# Substitutions in a nanobody against a Pseudonocardia CBS domain-containing protein

An aspartate on a short helix marks this site on a CBS domain-containing protein from *Pseudonocardia*, where further aspartates lie beside a nonpolar patch. All structures and binding effects described here are computed, not measured.

Target: MSIVRAGAALLRSVLPGTGRARIRTCGTLAGRLDGLVAADVMTPRPYLAPGWWTVQALVEHLLGPDGPRYRVFPVVDVHGRLLGRLHLAELGAIDRDARATTTVADVARPVPPELVVDSGMPLEQVLRRPHGPCREIVVQHGGRVVGVIATTDLQRAAELAALRSDASEHDVPWNGSIGWE

Starting nanobody: QVQLVESGGGLVQAGGSLRLSCAASRRLSWNYVTAWFRQAPGKEREFVAKITNRFGRTTYGDSVKGRFTISRDNAEYLVYLQMDSLKPEDTAVYYCAARSVKRSADRESSYAYWGQGTQVTVSS

Here is the predicted structure of the unmutated complex.
Amino acid sequence: MSIVRAGAALLRSVLPGTGRARIRTCGTLAGRLDGLVAADVMTPRPYLAPGWWTVQALVEHLLGPDGPRYRVFPVVDVHGRLLGRLHLAELGAIDRDARATTTVADVARPVPPELVVDSGMPLEQVLRRPHGPCREIVVQHGGRVVGVIATTDLQRAAELAALRSDASEHDVPWNGSIGWE
Amino acid sequence: QVQLVESGGGLVQAGGSLRLSCAASRRLSWNYVTAWFRQAPGKEREFVAKITNRFGRTTYGDSVKGRFTISRDNAEYLVYLQMDSLKPEDTAVYYCAARSVKRSADRESSYAYWGQGTQVTVSS
């Protein structure tokens, strides 16, 4: 039996109570993540592309000295509400003579609702959402985009939780929540 | 692989109104634009109006602006062209067409899917 596919799977299922892998059941790692919410693990304040800009204006900004270095970014309206998501390569596929008359909103790829979460959503619920490469989670607060969660954010959270569990296992009995006695 | 079918054409007196419909054989993806073109006898096909699937943004040709309205139903399978204040110059075969939002706006070569057309005749 391979003990660990936790990092690659982020969450894996094994028989409860076997103790063979710290992340093998949702209950085991999710228990150590109690009290964490989406905001605790997200990348905050991502670059937000203004949906009301023309594609031309966005391209000029991205090529300028202050352009963000991201390849994927949320697209928002004037109120900060999510309109969709845009990959840098998708801008290059737009005909040059269409750039001045096409808005960023018109080319923003829809984000599936299951990939949009509230900043206060418990992390174990976030981890149950379908996610992975090219399926980053968008985090909202008060209907406005405040962050994103990439696979690497979730992996870092799991690794930090494992560090807390190791200290908890060595010092006190673990009871499935934050390892307090 | 999408078929477009126009309907609602016919004969109407000048000053009258007519509503054209465009039915798609299946739902077009979020990144499509549906447009109406028209071709009068002896003339080249001209852009009339377009609507985006994503947010319903509309654009009109100069000759029909203020008189024609393009719209979509909630199911996104139908696109309408409401034609008001019709003139004899509006007499043409009207075509429904669809393209990706990434293409140059309003040249017929940018459109991948076309209907067979419906005749609109405006009499004096």
């Amino acid at each position: 039996m391979s003990i660990v596919r936790a990092g690659a799977a982020l969450l894996r299922s094994v028989l409860p109570g076997t103790g063979r892998a710290r992340i093998r059941t949702c209950g085991t790692l999710a228990g150590r993540l109690d009290g964490l919410v989406a905001a605790d693990v997200m990348t905050p304040r991502p670059y937000l592309a203004p949906g009301w800009w023309t594609v031309q204006a966005l391209v000029e900004h991205l090529l300028g000295p202050d352009g963000p270095r991201y390849r994927v970014f949320p697209v928002v309206d004037v109120h900060g509400r999510l309109l969709g998501r845009l990959h840098l390569a998708e801008l290059g596929a737009i005909d040059r003579d269409a750039r001045a008359t096409t808005t960023v909103a018109d080319v923003a790829r829809p984000v599936p609702p299951e990939l949009v979460v509230d900043s206060g959503m418990p992390l174990e619920q976030v981890l149950r959402r379908p996610h992975g490469p090219c399926r980053e989670i968008v985090v909202q607060h008060g209907g406005r985009v405040v962050g994103v969660i990439a696979t690497t954010d979730l992996q870092r959270a799991a690794e930090l939780a494992a560090l807390r569990s190791d200290a908890s296992e060595h010092d006190v009995p673990w009871n499935g929540s934050i390892g307090w006695e | 692989q999408v078929q477009l079918v126009e309907s609602g054409g016919g004969l109407v007196q000048a000053g009258g109104s007519l509503r054209l419909s465009c039915a798609a054989s299946r739902r077009l993806s979020w990144n499509y634009v549906t447009a109406w073109f028209r071709q009068a006898p002896g003339k080249e096909r001209e852009f009339v109006a377009k609507i985006t699937n994503r947010f319903g943004r509309t654009t009109y040709g100069d000759s029909v602006k203020g008189r024609f309205t393009i719209s979509r139903d909630n199911a996104e399978y139908l696109v309408y062209l409401q034609m008001d204040s019709l003139k004899p110059e509006d007499t043409a075969v009207y075509y429904c067409a669809a393209r990706s939002v990434k293409r140059s706006a309003d040249r017929e070569s940018s459109y991948a899917y076309w209907g067979q057309g419906t005749q609109v005749t405006v009499s004096s």

Numbering is sequential along each chain. Substitutions are always in the nanobody, and each step is compared with the working design, the best so far.

## Arg57→Asp + Val101→Ile

CDR2 Arg57 forms a salt bridge with that aspartate, target Asp106, which CDR3 Val101 grazes. The pair is a heavy loser for predicted binding and yields no reliable pose. Placing one carboxylate near another may contribute.

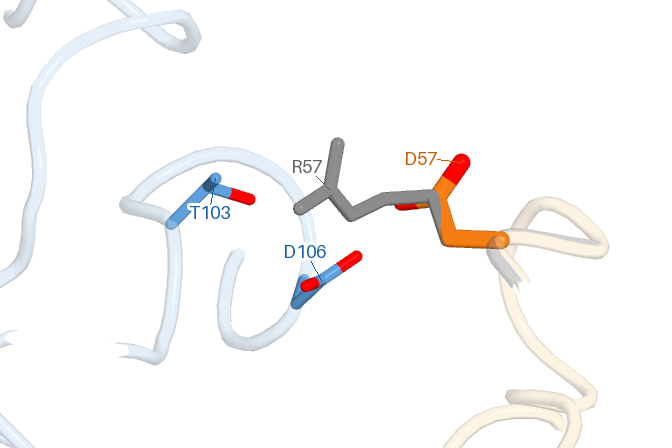
Arg57→Asp overlaid on the earlier pose near Thr103 and Asp106, with the old side chain gray, the new orange and target residues blue. The close-ups each come from a single predicted structure, whose polar contacts are dashed; the text counts only contacts that most of the models share.

## Phe55→Leu + Arg103→Lys + Ser104→Asn

CDR2 Phe55 rests against target Leu83 and Ala105. In CDR3, Arg103 brushes target Asp95 and Ala98, while Ser104 hydrogen-bonds to Asp95 and Asp97. The mutant looks like a step backward in the model. Its placement is uncertain, leaving the cause open.

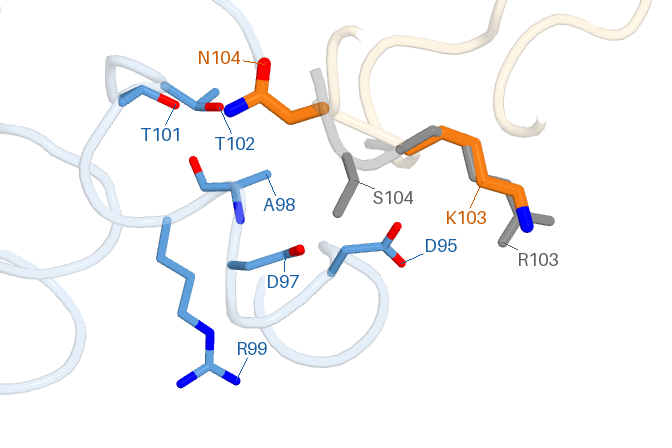
Ser104→Asn and Arg103→Lys overlaid near target Asp95, Asp97 and Ala98.

## Arg54→Phe + Lys102→Asn

CDR2 Arg54 hydrogen-bonds to the backbone of target Leu83 and Ala108 and lies against Pro110. CDR3 Lys102 contacts target Ala93 and Ile94 and pairs backbones with Asp95. In short, binding is likely much worse. No dependable pose emerges, but phenylalanine cannot supply arginine's side-chain hydrogen bonds.

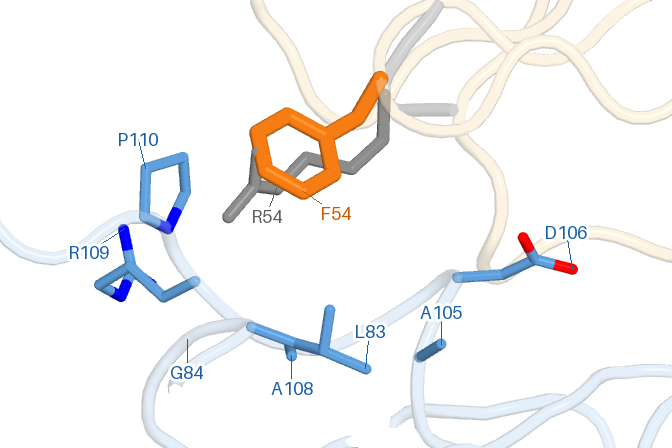
Arg54→Phe overlaid near target Leu83, Ala108 and Pro110.

## Val101→Arg + Lys102→Arg

Val101 lightly touches target Thr102, Asp106 and Val107, and Lys102 meets Ala93 and Ile94. Predicted binding loses heavily, and the complex is unresolved. Two bulky cations may suit this partly nonpolar surface poorly.

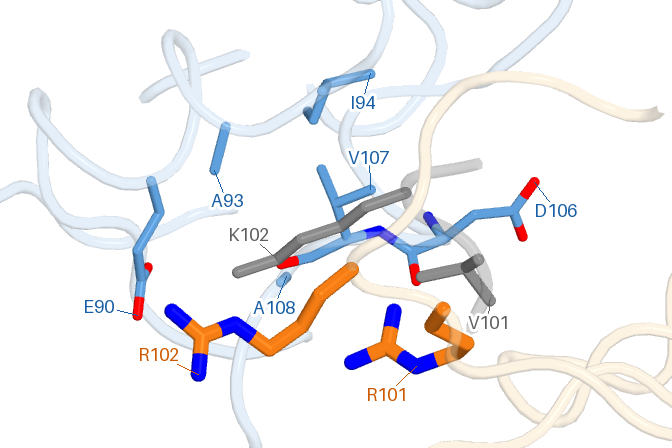
Lys102→Arg and Val101→Arg overlaid near target Ile94, Asp106 and Val107.

## Arg54→Val + Lys102→His

Arg54 links target Leu83 and Ala108, while Lys102 lies along Ile94. This mutant appears a long step backward computationally and has no trustworthy placement. Valine's short reach and lack of side-chain donors offer one explanation.

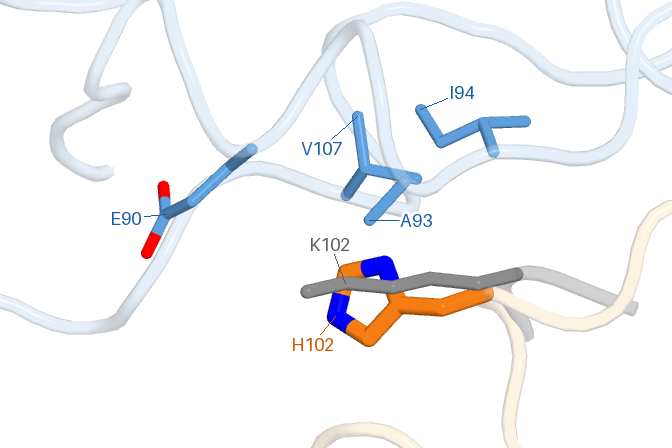
Lys102→His overlaid near target Ala93, Ile94 and Val107.

## Trp30→Phe + Arg54→Asp + Ser104→Asn

CDR1 Trp30 covers target Val107 through Pro110, Arg54 binds the neighboring backbone, and Ser104 engages Asp95 and Asp97. Much weaker binding is expected, with no settled pose. A smaller ring may cover less surface, and aspartate cannot donate to backbone carbonyls.

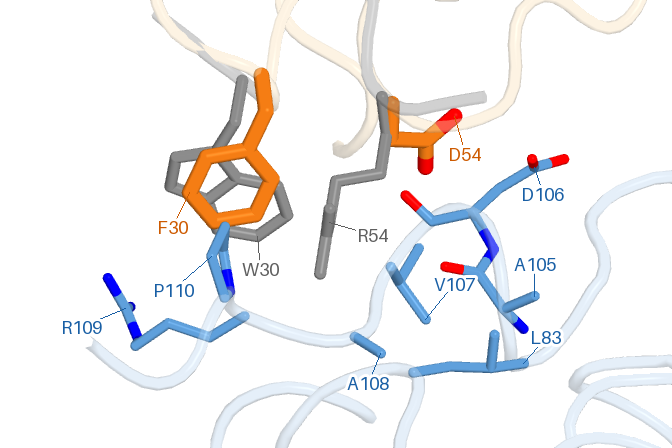
Trp30→Phe and Arg54→Asp overlaid near target Leu83 and Val107 through Pro110.

## Arg54→Leu + Arg107→Lys

Arg54 holds the target backbone beside Pro110, and CDR3 Arg107 pairs with target Asp97. The combination is a major loser in the prediction and cannot be placed reliably. Lysine keeps the charge, so leucine's missing donors seem the likelier cause.

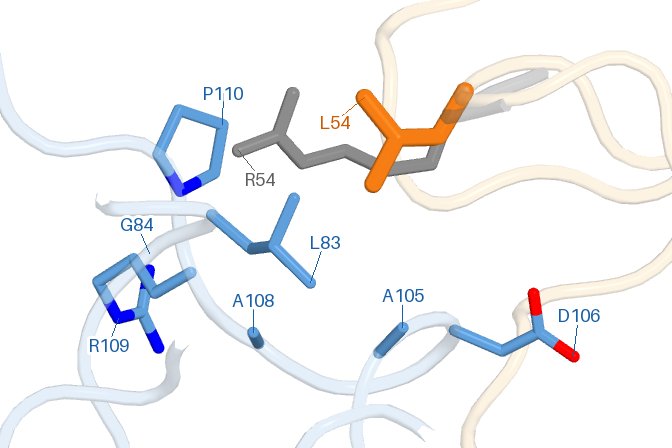
Arg54→Leu overlaid near target Leu83, Ala108 and Pro110.

## Arg54→Val + Arg103→Asn

Arg54 bonds to target Leu83 and Ala108, whereas Arg103 only skims Asp95 and Ala98. The modelled mutant looks like a large setback, with an uncertain pose. Suspicion again falls on losing Arg54, the more engaged residue.

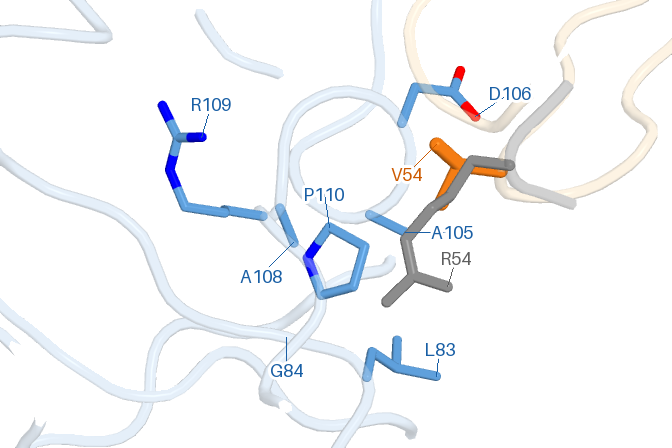
Arg54→Val overlaid near target Leu83, Ala108 and Pro110.

## Phe55→Tyr + Ser104→Asp

Phe55 contacts target Leu83 and Ala105, and Ser104 bonds to Asp95 and Asp97. In brief, far poorer binding is likely. No credible pose results, although repulsion from those two aspartates is plausible.

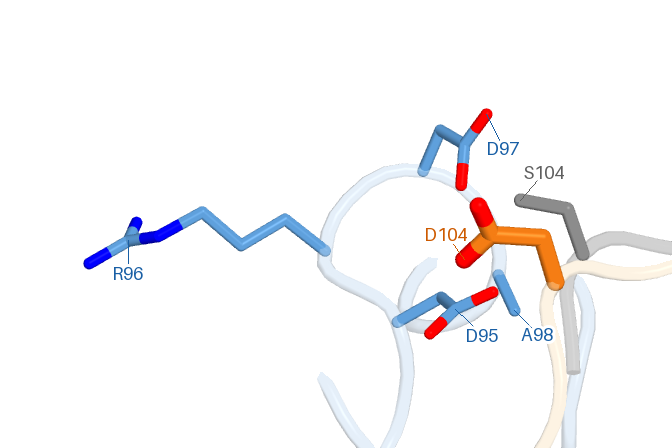
Ser104→Asp overlaid near target Asp95 and Asp97.

## Arg57→Tyr + Ser104→Pro

Arg57 pairs with target Asp106, and Ser104 with Asp95 and Asp97. This pair is a winner for predicted binding and becomes the working design. Tyr57 only grazes Asp106, Lys102 loses target Ala93, and Pro104 nestles against Asp95, Asp97 and Ala98. Proline's fit may outweigh the lost polar bonds.

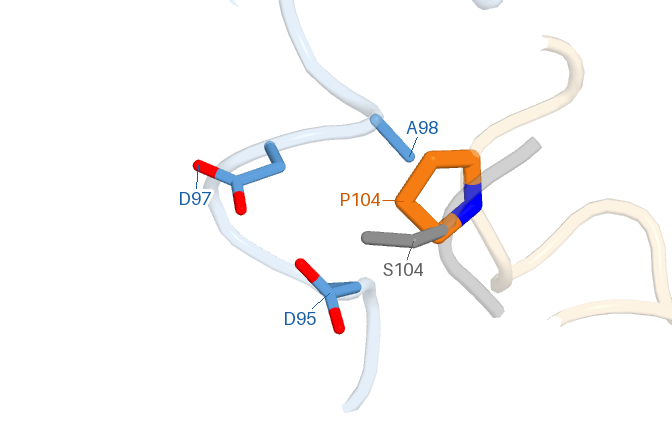
Ser104→Pro beside target Asp95, Asp97 and Ala98.

## Tyr57→Arg + Lys102→Tyr + Arg103→Lys

Tyr57 skims target Asp106, Lys102 contacts Ile94 and the Asp95 backbone, and Arg103 now forms a salt bridge with Asp95. The mutant looks like an improvement in the model and is carried forward. Arg57 regains its salt bridge, while Tyr102 keeps the backbone bond and spans target Ala93, Ile94 and Val107. These gains may offset the salt bridge lost by Lys103, which merely brushes Asp95 and Ala98.

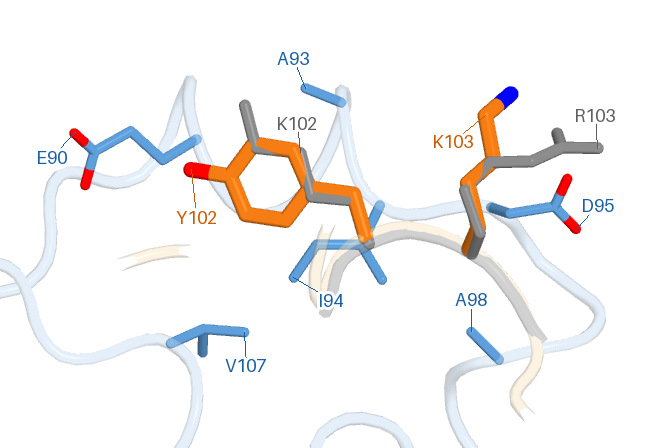
Lys102→Tyr and Arg103→Lys beside target Ala93, Ile94, Asp95 and Val107.

## Ser29→Pro + Pro104→Gly

CDR1 Ser29 makes no lasting target contact, and Pro104 rests on target Asp95, Asp97 and Ala98. In short, binding is likely better, and both substitutions stay. Pro29 also lacks steady contact, but Gly104 makes a backbone hydrogen bond to Asp95. Arg57 adds target Thr103 and the Thr101 backbone, while Tyr102 loses Ala93. Glycine restores the amide hydrogen that proline lacks, and Pro29 may stiffen CDR1.

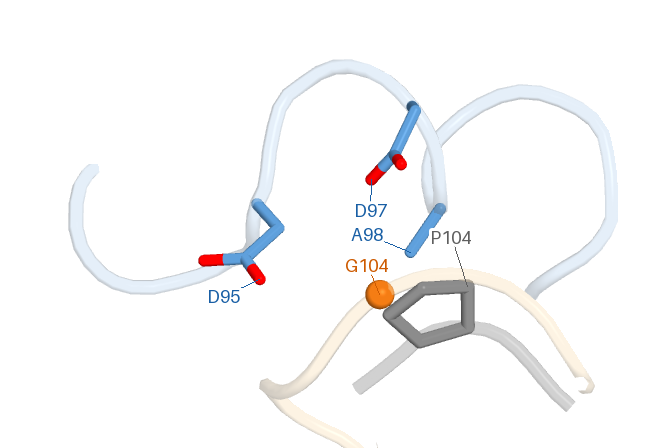
Pro104→Gly beside target Asp95, Asp97 and Ala98.

## Arg57→Phe + Tyr102→Lys

Arg57 engages target Thr101, Thr103 and Asp106, while Tyr102 covers Ile94 and Val107. The pair loses badly on predicted binding. Phe57 lies against target Ala105 and Asp106, and nanobody Thr52 gains a hydrogen bond to Asp106. Lys102 and Val101 both miss target Val107, and Gly104 loses its Asp95 bond. Since Tyr57 was tolerated, the loosened CDR3 may matter alongside the lost salt bridge.

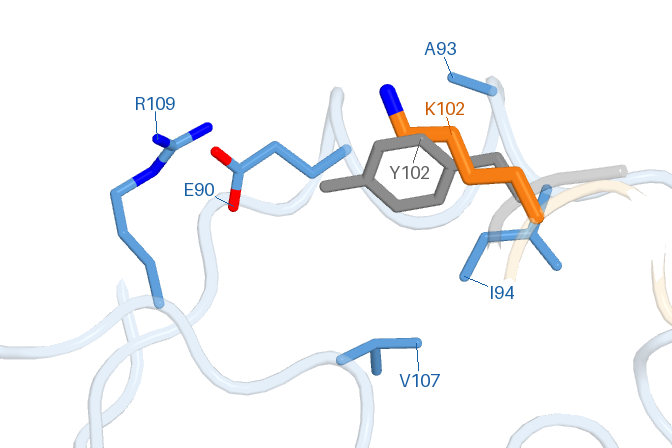
Tyr102→Lys beside target Ile94 and Val107.

## Arg54→Trp + Phe55→Leu

Arg54 bonds to target Leu83 and Ala108, and Phe55 covers Leu83 and Ala105. The computed result looks like a large step backward. Trp54 keeps the Leu83 bond and Pro110 contact but misses Ala108, and Leu55 reaches only Ala105. Trp30 loses target Val107, and Arg57 trades Thr101 and Thr103 for Ala105. Tryptophan's single donor apparently cannot bridge both backbone segments.

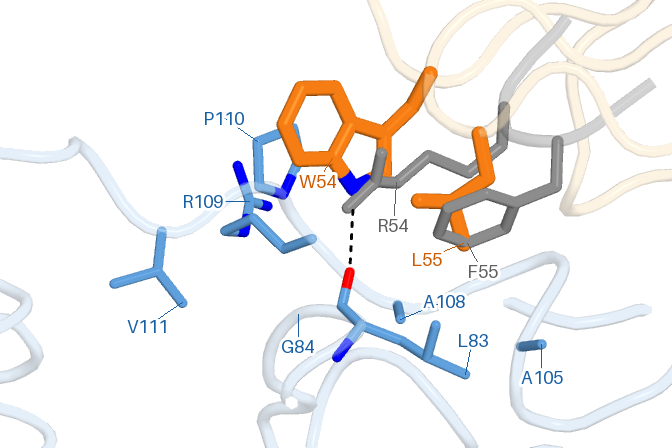
Arg54→Trp and Phe55→Leu beside target Leu83, Ala105, Ala108 and Pro110.

## Arg54→Met + Tyr102→Arg

Arg54 ties target Leu83 to Ala108, and Tyr102 lies over Ile94 and Val107. Binding is expected to be far worse, and no pose is well defined. Methionine offers length without donors, while arginine may cover the nonpolar patch poorly.

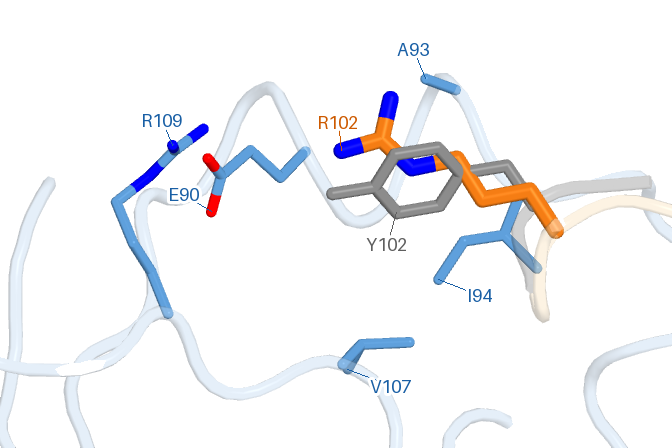
Tyr102→Arg near target Ile94 and Val107.

## Phe55→His + Tyr102→Leu

Phe55 touches target Leu83 and Ala105, and Tyr102 touches Ile94 and Val107. This pair is a heavy loser for modelled binding. His55 keeps both contacts and Leu102 retains Ile94 and the Asp95 backbone bond, but neither Leu102 nor Val101 reaches target Val107. Leucine may be too short, and histidine too polar.

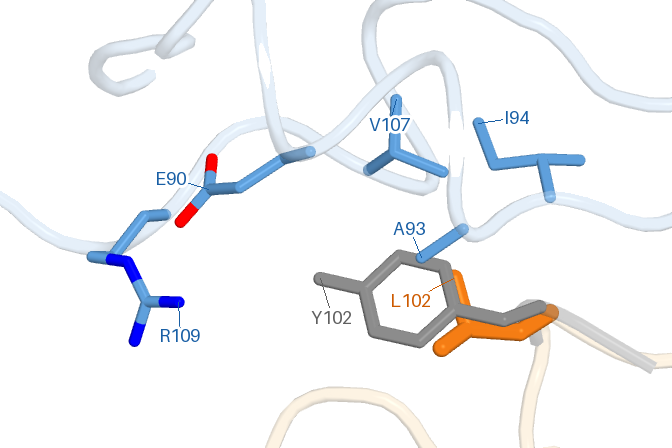
Tyr102→Leu beside target Ile94 and Val107.

## Lys50→Arg + Arg99→Lys

CDR2 Lys50 grazes target Thr101, and CDR3 Arg99 has no persistent target contact. The mutant appears an improvement in the prediction and is retained. Arg50 still only grazes Thr101 and Lys99 makes no steady contact, so the contacts do not explain the gain.

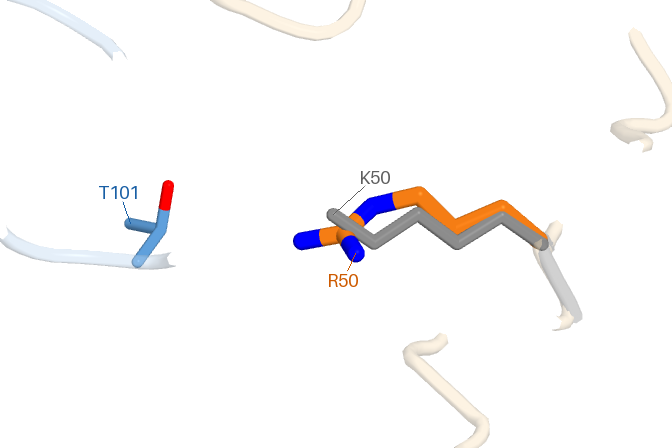
Lys50→Arg beside target Thr101.

## What the target favors

The best design carries Ser29→Pro + Lys50→Arg + Arg99→Lys + Lys102→Tyr + Arg103→Lys + Ser104→Gly. It is predicted to bind far better than the start, with a confidently modelled interface.

Final nanobody: QVQLVESGGGLVQAGGSLRLSCAASRRLPWNYVTAWFRQAPGKEREFVARITNRFGRTTYGDSVKGRFTISRDNAEYLVYLQMDSLKPEDTAVYYCAAKSVYKGADRESSYAYWGQGTQVTVSS

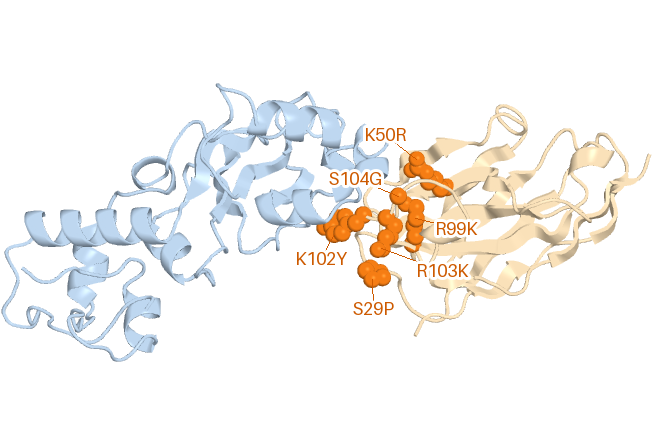
The final complex, with the target pale blue, the nanobody pale orange and side chains that differ from the start as orange spheres.

Because substitutions were made in combination, individual preferences remain inferences. The predictions favor a long hydrogen-bond donor, Arg54, bridging the backbone of target Leu83 and Ala108; every variant replacing it fares far worse. They also favor aromatic cover of the nonpolar surface: Trp30 over target Val107 through Pro110, Phe55 on Leu83 and Ala105, and Tyr102 across Ala93, Ile94 and Val107, with Val101 alongside.

The target's aspartates pair with positive charge, Asp106 with Arg57 and Asp97 with Arg107, although a design with Tyr57 also advances. Target Asp95 takes backbone hydrogen bonds from Tyr102 and Gly104, and position 104 appears to suit a compact residue, glycine or proline. The predictions disfavor variants with aspartate at nanobody positions 54, 57 or 104, asparagine at 104, or replacements for Phe55 or Tyr102.